Scientist: Our target is the EIIA component of an ascorbate-specific phosphotransferase system from Negativicutes. Its site combines hydrophobic loops and helices with exposed backbone and some charged side chains.

The target sequence is: MFKELIAKQRVVFADGFDHWEDAIRAAAQPLLRDGAIEESYIDDMIASVNKFGPYIVIAPDVAMPHAQGGNGVKETSISFMKVNRPVSFSASSEHDARLLFVLASIDSNSHLDMLQALVAAISDDNILAQLPNTTCVADLQKMFA

The starting minibinder, 63 residues long, is: MSELEKLIELLKELAKKSPRLKRIAKFQIKELEKVKESEILEEYIKFYSEVVEAMFPNYKKNQ

Predicted starting complex, target first:
Amino acid sequence: MFKELIAKQRVVFADGFDHWEDAIRAAAQPLLRDGAIEESYIDDMIASVNKFGPYIVIAPDVAMPHAQGGNGVKETSISFMKVNRPVSFSASSEHDARLLFVLASIDSNSHLDMLQALVAAISDDNILAQLPNTTCVADLQKMFA
Amino acid sequence: MSELEKLIELLKELAKKSPRLKRIAKFQIKELEKVKESEILEEYIKFYSEVVEAMFPNYKKNQ
């Protein structure tokens, strides 16, 4: 997974955001650049958090921004962003996250395959211990060399 | 069993597989308890179930 994201330039590094909406927009930019998603999908991801709360935080330090329905998705795709200052998705620090994985899927089959690859990555203790310490693409290249 | 109860049981099984998965499962159970009386519970169950299913490819087959 990460080797492909590096090769496609779908990895973002940022220092911090005052607002989680800006973090989601920043994390999605490589997919928007590549035409994998439309702007409306980014708007839908933000609307989903406003409607349902921080359900996209699935583990300590890990958020998976996405929207249901596939509107504005042209290609099943992932982008990854590491933020040096944790992004706050609610008033509770339990919803702070440095690792954001934007998920875009056309259909339910590609959605499940994408989740399986991502879950395998975040379930690895070595990966999860090292990812928060990365600050540039070269750090990721060393991890996956 | 309710969909919430089914998900909690899967999270307990996930917790047995590794210390990392135990931390993820505990986090998700705690979040589900916080929202269990809320209108947003259905969306939590929907997404968390998809994440857990990805960790247990056989989940639907064993139901």
């Amino acid at each position: 997974m990460f080797k492909e994201l590096i090769a496609k330039q779908r990895v973002v590094f940022a220092d911090g955001f005052d607002h989680w909406e800006d973090a989601i927009r920043a994390a999605a930019q490589p997919l928007l650049r590549d035409g994998a998603i439309e702007e409306s999908y980014i708007d839908d991801m933000i609307a989903s958090v406003n409607k349902f709360g921080p359900y996209i935080v699935i583990a300590p330090d890990v958020a998976m921004p996405h929207a249901q329905g596939g509107n504005g998705v042209k290609e099943t795709s992932i982008s990854f962003m590491k933020v040096n200052r944790p992004v706050s998705f609610s008033a509770s620090s339990e919803h702070d996250a440095r690792l954001l994985f934007v998920l875009a899927s056309i259909d339910s089959n590609s959605h499940l395959d994408m989740l399986q690859a991502l879950v395998a990555a975040i379930s690895d203790d070595n990966i999860l211990a090292q990812l928060p310490n990365t600050t540039c693409v070269a750090d990721l290249q060393k991890m996956f060399a | 069993m309710s969909e919430l109860e089914k998900l909690i049981e899967l999270l307990k099984e996930l917790a047995k597989k590794s210390p990392r998965l135990k931390r993820i499962a505990k986090f998700q159970i705690k979040e589900l308890e916080k929202v269990k009386e809320s209108e947003i519970l259905e969306e939590y169950i929907k997404f968390y179930s998809e994440v857990v299913e990805a960790m247990f490819p056989n989940y639907k087959k064993n139901q």

Colleague: Both the structures and the binding effects are computed predictions rather than measurements. Each variant makes replacements in the best binder so far, the template.

Scientist: Binder Phe27, in helix 2, rests against target Val57 through Pro60. True or false: Phe27Tyr strengthens binding.

Colleague: False; predicted binding is essentially unchanged, so the template stays. Tyrosine keeps that packing and hydrogen-bonds to target Glu94's backbone, perhaps only repaying the cost of taking its hydroxyl out of water.

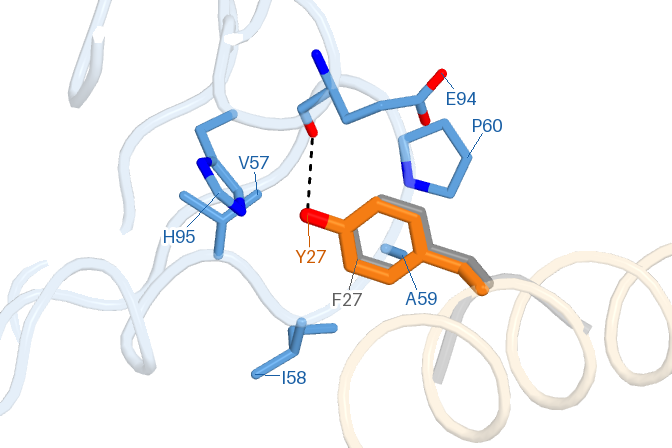
Phe27Tyr, with the old side chain gray, the new one orange, and target Val57 through Pro60, Glu94 and His95 blue. Throughout, dashed lines are the polar contacts of just the one model drawn; a bond that most other predictions lack is treated as absent in the text.

Scientist: Binder Glu31, in helix 2, hydrogen-bonds to target His95 near Glu94. In helix 3, binder Glu43 touches target Phe52 and Tyr55. Is Glu31Gln + Glu43Lys a weaker or stronger partner?

Colleague: Stronger, the predictions suggest, and it becomes the template. Gln31 hydrogen-bonds to target Glu94 and His95, while Lys43 keeps the aromatic contacts. Relieving repulsion between acids may help, but neither replacement is isolated.

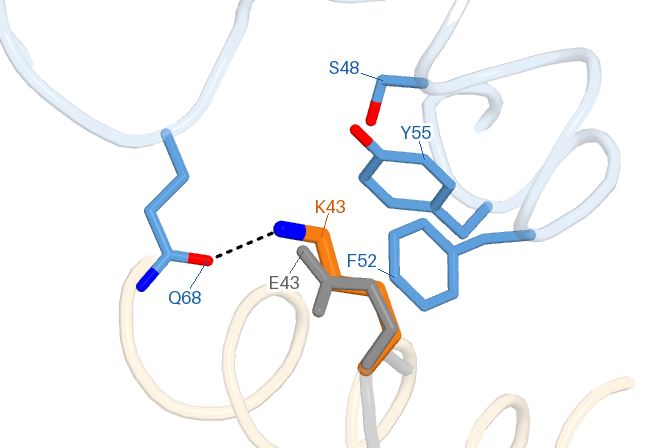
Glu43Lys beside target Phe52, Tyr55 and Gln68.

Scientist: Binder Leu4, in helix 1, has no steady target contact, and Phe27 still lies against its target loop. Would Leu4Ala + Phe27Tyr outcompete the template?

Colleague: Plausibly not; they look evenly matched in the predictions. Tyr27 again bonds to target Glu94's backbone and Ala4 makes no lasting contact, so the added bond seems insufficient here.

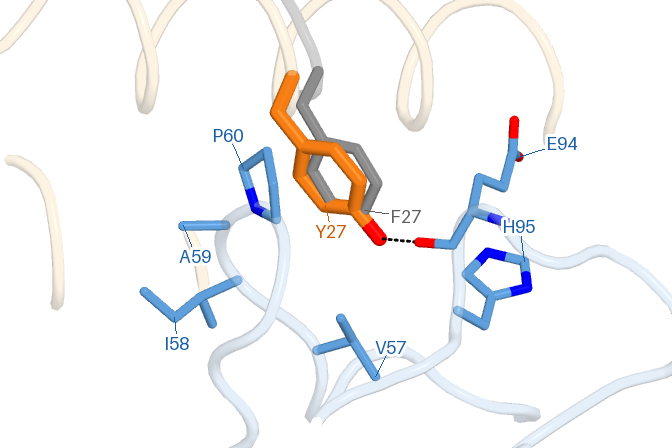
Phe27Tyr beside target Val57 through Pro60 and Glu94.

Scientist: In binder helix 3, Val51 touches target Ile58, while Lys60 has no regular partner. Is Val51Ala + Lys60Val a stronger or weaker binder than the template?

Colleague: Weaker, as modelled. Ala51 loses target Ile58 and only grazes Val119, and binder Val60 stays unengaged. Lost hydrophobic packing is a likely cause, though valine also suits helices poorly.

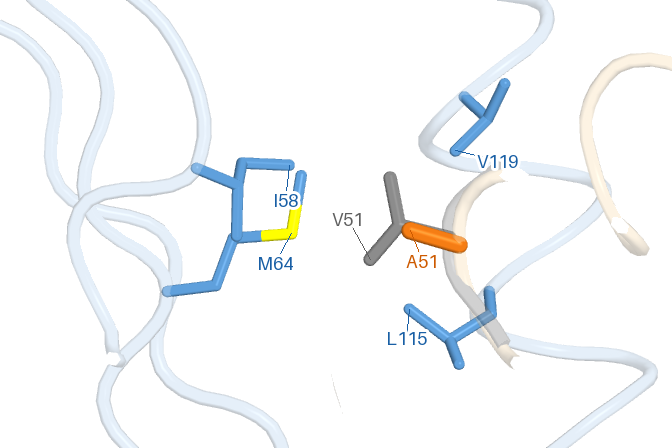
Val51Ala among target Ile58, Met64, Leu115 and Val119.

Scientist: Binder Gln31 bonds to target Glu94 and His95. Binder Tyr48, in helix 3, touches target Ile58 and hydrogen-bonds to Val57's backbone. True or false: Gln31Pro + Tyr48Phe would boost affinity.

Colleague: False; predicted affinity drops sharply, and no reliable bound arrangement emerges. Proline may disrupt helix 2, and phenylalanine lacks the bonding hydroxyl. Either could be responsible.

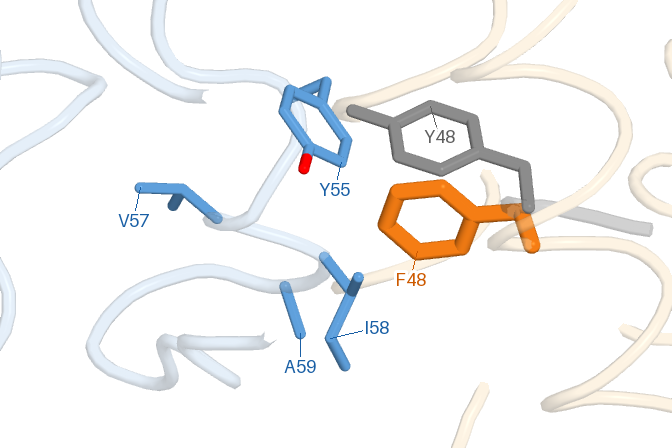
Tyr48Phe overlaid on the template's pose, near target Val57 and Ile58.

Scientist: Binder Tyr44 leans on target Tyr55, a helical turn from binder Tyr48 and its backbone bond. True or false: Tyr44Ile + Tyr48Val strengthens binding.

Colleague: False; predicted binding gets much weaker. Neither new residue keeps hold of the target, and the binder shifts. These shorter, branched side chains probably cannot reach where the rings do.

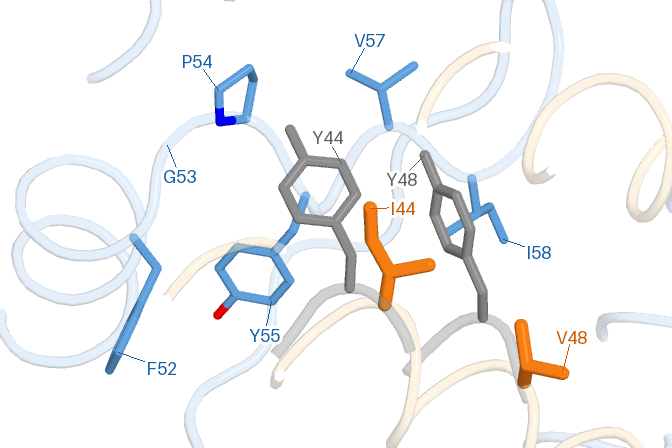
Tyr44Ile + Tyr48Val near target Tyr55, Val57 and Ile58.

Scientist: Binder Ser18, in a loop, has no stable contact, while Lys34, in helix 2, forms a salt bridge with target Glu94. Is Ser18His + Lys34Ile a weaker or stronger partner?

Colleague: Weaker, it appears from the predictions. His18 finds no partner and Ile34 merely brushes target Glu94. The missing charge pair is a plausible cause, though not isolated.

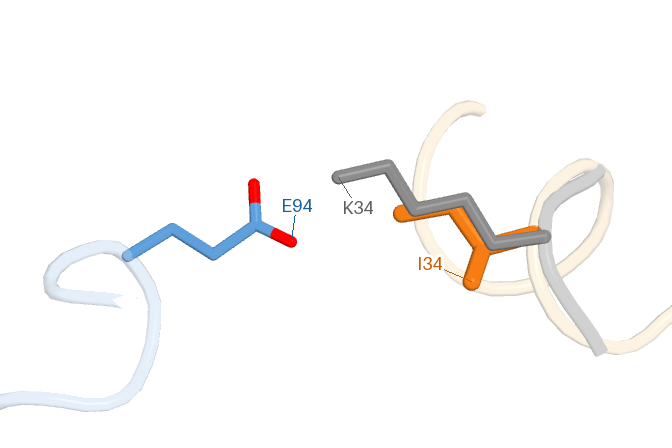
Lys34Ile beside target Glu94.

Scientist: Binder Phe47, in helix 3, touches target Tyr55, Ile58, Met64 and His66, and binder Phe27 covers target Val57 through Pro60. Would Phe27Tyr + Phe47Thr outcompete the template?

Colleague: Yes, it is predicted to, and both replacements carry forward. Tyr27 makes its backbone bond, Thr47 touches only target Tyr55, and binder Val51 gains target Met64. Since Phe27Tyr looks neutral in earlier variants, less bulk at 47 may let the helix settle, though the two could cooperate.

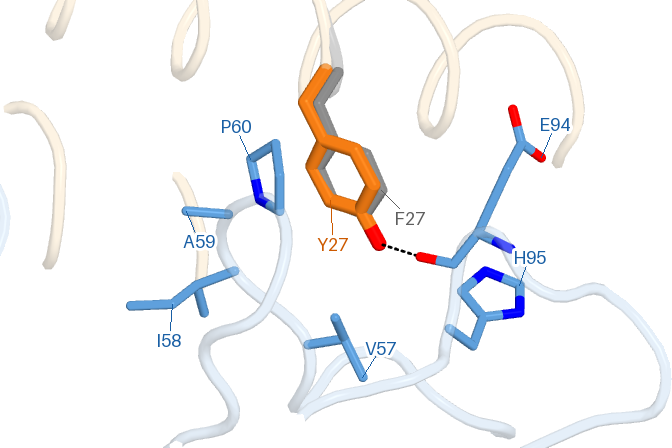
Phe27Tyr with target Val57 through Pro60, Glu94 and His95.

Scientist: Binder loop residue Arg20 bonds to target Ile122's backbone and touches Ser123, Asp125 and Leu128. Binder Tyr44 meets target Tyr55. Is Arg20Ala + Tyr44Arg stronger or weaker than the template?

Colleague: Weaker, by prediction. Ala20 loses target Ile122 and Leu128, although its backbone bonds to Asp125. Binder Arg44 still meets target Tyr55. Shorter reach at 20 or the missing ring at 44 could explain it.

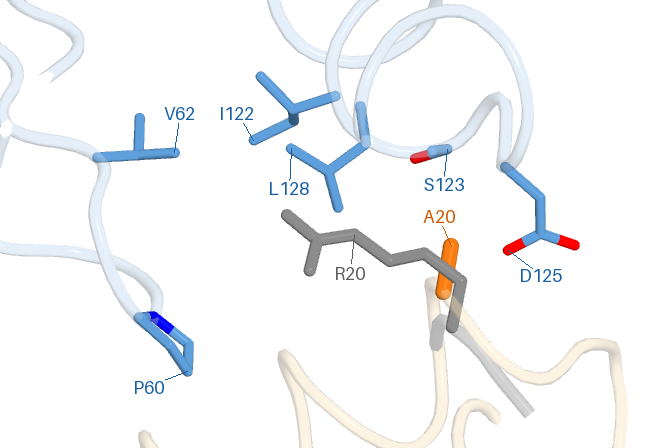
Arg20Ala near target Ile122, Ser123, Asp125 and Leu128.

Scientist: Take that contact with target Tyr55 by itself. True or false: Tyr44Phe would boost the binder's affinity.

Colleague: False; computed affinity falls steeply, and the binder cannot be placed with confidence. The hydroxyl seems important, although the template's contacts don't show why.

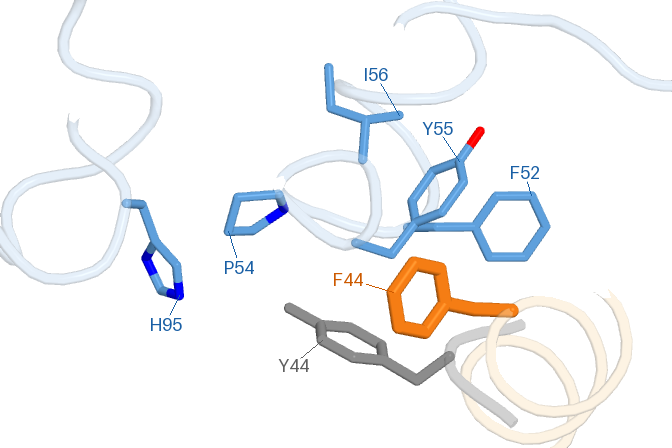
Tyr44Phe overlaid on the template's pose, near target Phe52, Pro54 and Tyr55.

Scientist: Binder Gln31 now hydrogen-bonds to target His95. True or false: Gln31Leu strengthens binding.

Colleague: False; modelled binding gets far weaker. Leucine lies against target Glu94 and His95 but its side chain cannot hydrogen-bond, so it probably covers polar groups without satisfying them.

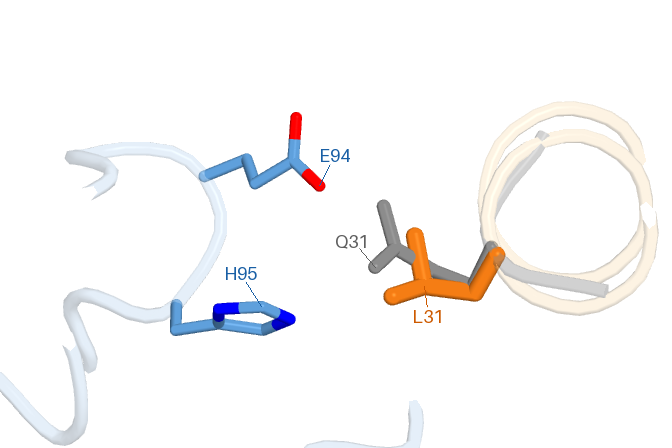
Gln31Leu beside target Glu94 and His95.

Scientist: Binder Lys43 lies along target Phe52 and Tyr55. Is the Lys43Asp variant a weaker or stronger partner?

Colleague: Much weaker, the predictions suggest. Aspartate keeps only target Phe52, and binder Glu39 loses its salt bridge to target Lys51. A short acid probably fits those rings less well than lysine's long carbon chain.

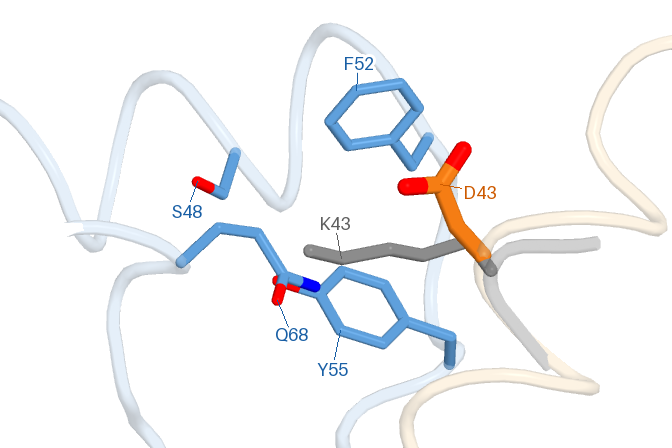
Lys43Asp beside target Phe52 and Tyr55.

Scientist: Binder Glu50, in helix 3, hydrogen-bonds to target His111. Would Glu50Trp outcompete the template?

Colleague: Plausibly not; their computed binding is evenly matched. Tryptophan rests on target His66 instead, perhaps trading a hydrogen bond for packing of similar worth.

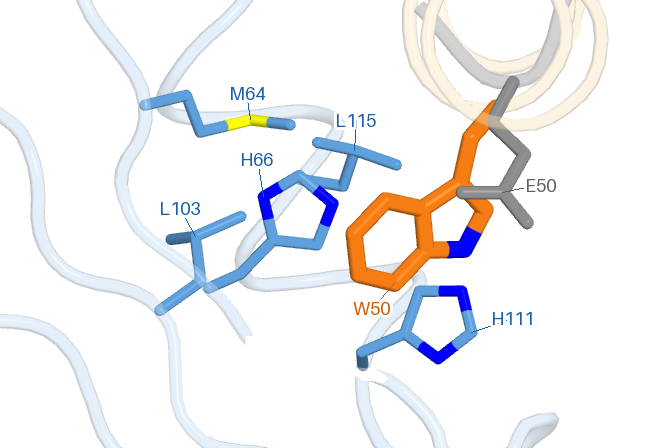
Glu50Trp near target His66 and His111.

Scientist: Binder Tyr27 covers target Val57 through Pro60 and bonds to Glu94, while binder Lys43 meets target Phe52 and Tyr55. Is Tyr27Ile + Lys43Phe stronger or weaker than the template?

Colleague: Far weaker, as modelled. Ile27 retains only target Ala59 and Pro60, whereas Phe43 keeps both rings and adds target Gln68. That points toward position 27 without isolating it.

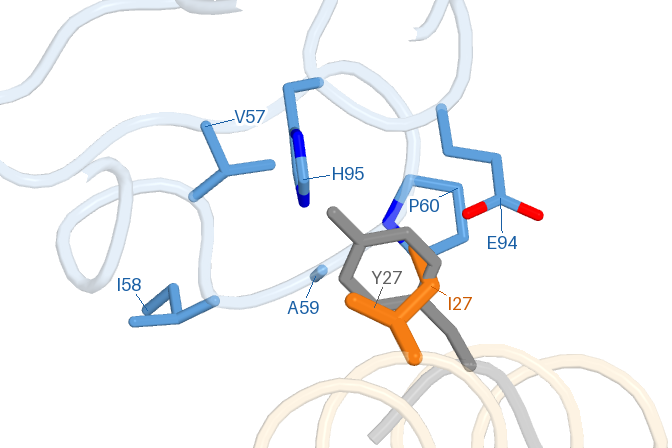
Tyr27Ile beside target Val57 through Pro60 and Glu94.

Scientist: Binder Glu39, in a loop, pairs with target Lys51 and touches Phe52, and binder Tyr27 sits as before. True or false: Tyr27Ile + Glu39Val would boost affinity.

Colleague: False; expected affinity goes far down. Ile27 again reaches only target Ala59 and Pro60, and Val39 has no lasting contact. The shared loss of the ring is suspect, though the broken salt bridge may contribute.

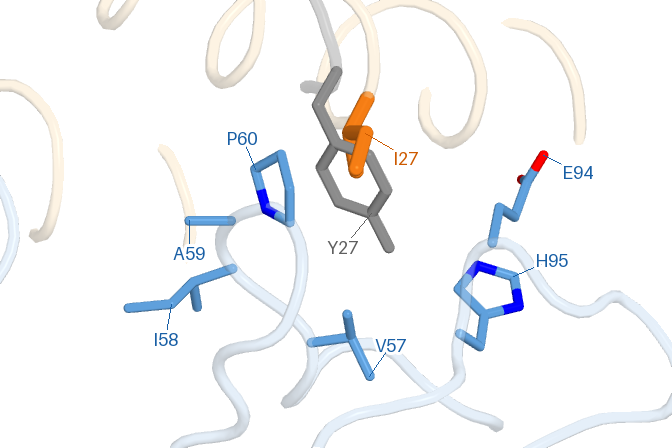
Tyr27Ile with target Val57 through Pro60, Glu94 and His95.

Scientist: Binder Arg23, in helix 2, skims target Pro60, and Lys43 lies on target Phe52 and Tyr55. True or false: Arg23Gln + Lys43Asn strengthens binding.

Colleague: False; predicted binding is essentially unchanged. Gln23 settles against target Pro60 and Asn43 keeps both aromatic contacts, suggesting that 43 need not be positively charged.

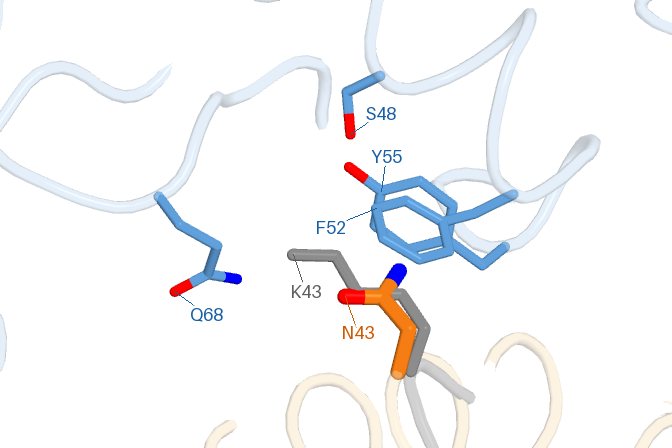
Lys43Asn beside target Phe52, Tyr55 and Gln68.

Scientist: Binder Lys34 pairs with target Glu94, and binder Tyr44 touches target Tyr55. Is Lys34Gln + Tyr44Phe a weaker or stronger partner?

Colleague: Much weaker in the predictions, with no trustworthy pose to inspect. Tyr44Phe does similar harm alone, so the effect of removing lysine's charge is unclear.

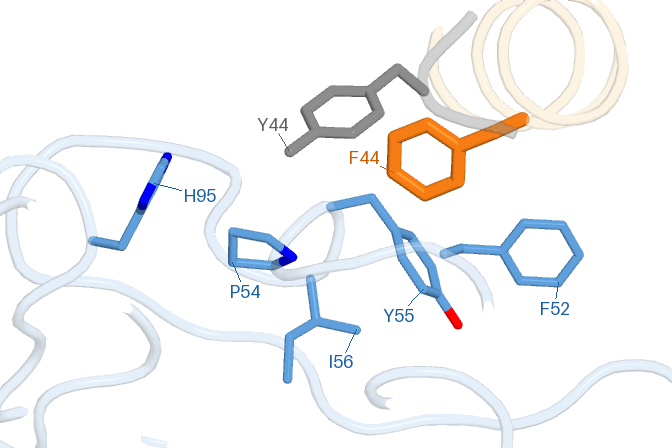
Tyr44Phe overlaid on the template's pose, beside target Phe52, Tyr55 and His95.

Scientist: Binder Pro57, in helix 3, just reaches target Gln116. Would Pro57Ile outcompete the template?

Colleague: Yes, the predictions suggest it would, and it becomes the template. Isoleucine nestles against target Leu112 and Gln116. Elsewhere, binder Arg23 bonds to target Pro60's backbone, while binder Arg20 loses contacts. Added hydrophobic packing and a more regular helix may both help.

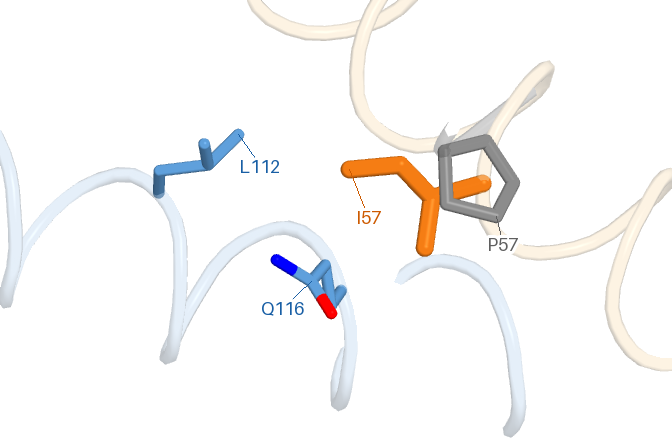
Pro57Ile beside target Leu112 and Gln116.

Scientist: Which design is best overall?

Colleague: The one carrying Phe27Tyr + Glu31Gln + Glu43Lys + Phe47Thr + Pro57Ile, predicted to bind far better than the start, with a confidently modelled interface.

Its sequence is: MSELEKLIELLKELAKKSPRLKRIAKYQIKQLEKVKESEILEKYIKTYSEVVEAMFINYKKNQ

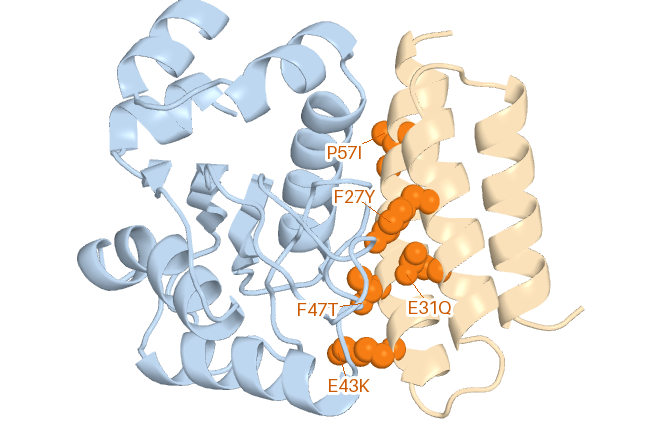
The final complex, with the target pale blue, the binder pale orange and the replaced side chains as orange spheres.

Scientist: What does this target want from a binder?

Colleague: In binder helix 2, the predictions favor an aromatic ring at 27 over target Val57 through Pro60, a neutral hydrogen-bonding residue at 31 for target His95, and probably a positive charge at 34 for target Glu94.

In helix 3, they favor tyrosine at 44, a nonacidic residue at 43 touching target Phe52 and Tyr55, and a hydrophobic one at 57 against target Leu112. Paired replacements suggest, less firmly, tyrosine at 48, valine at 51 and something small like threonine at 47.

They argue against leucine at 31, aspartate at 43, phenylalanine at 44 and, probably, short branched side chains in place of the interface tyrosines.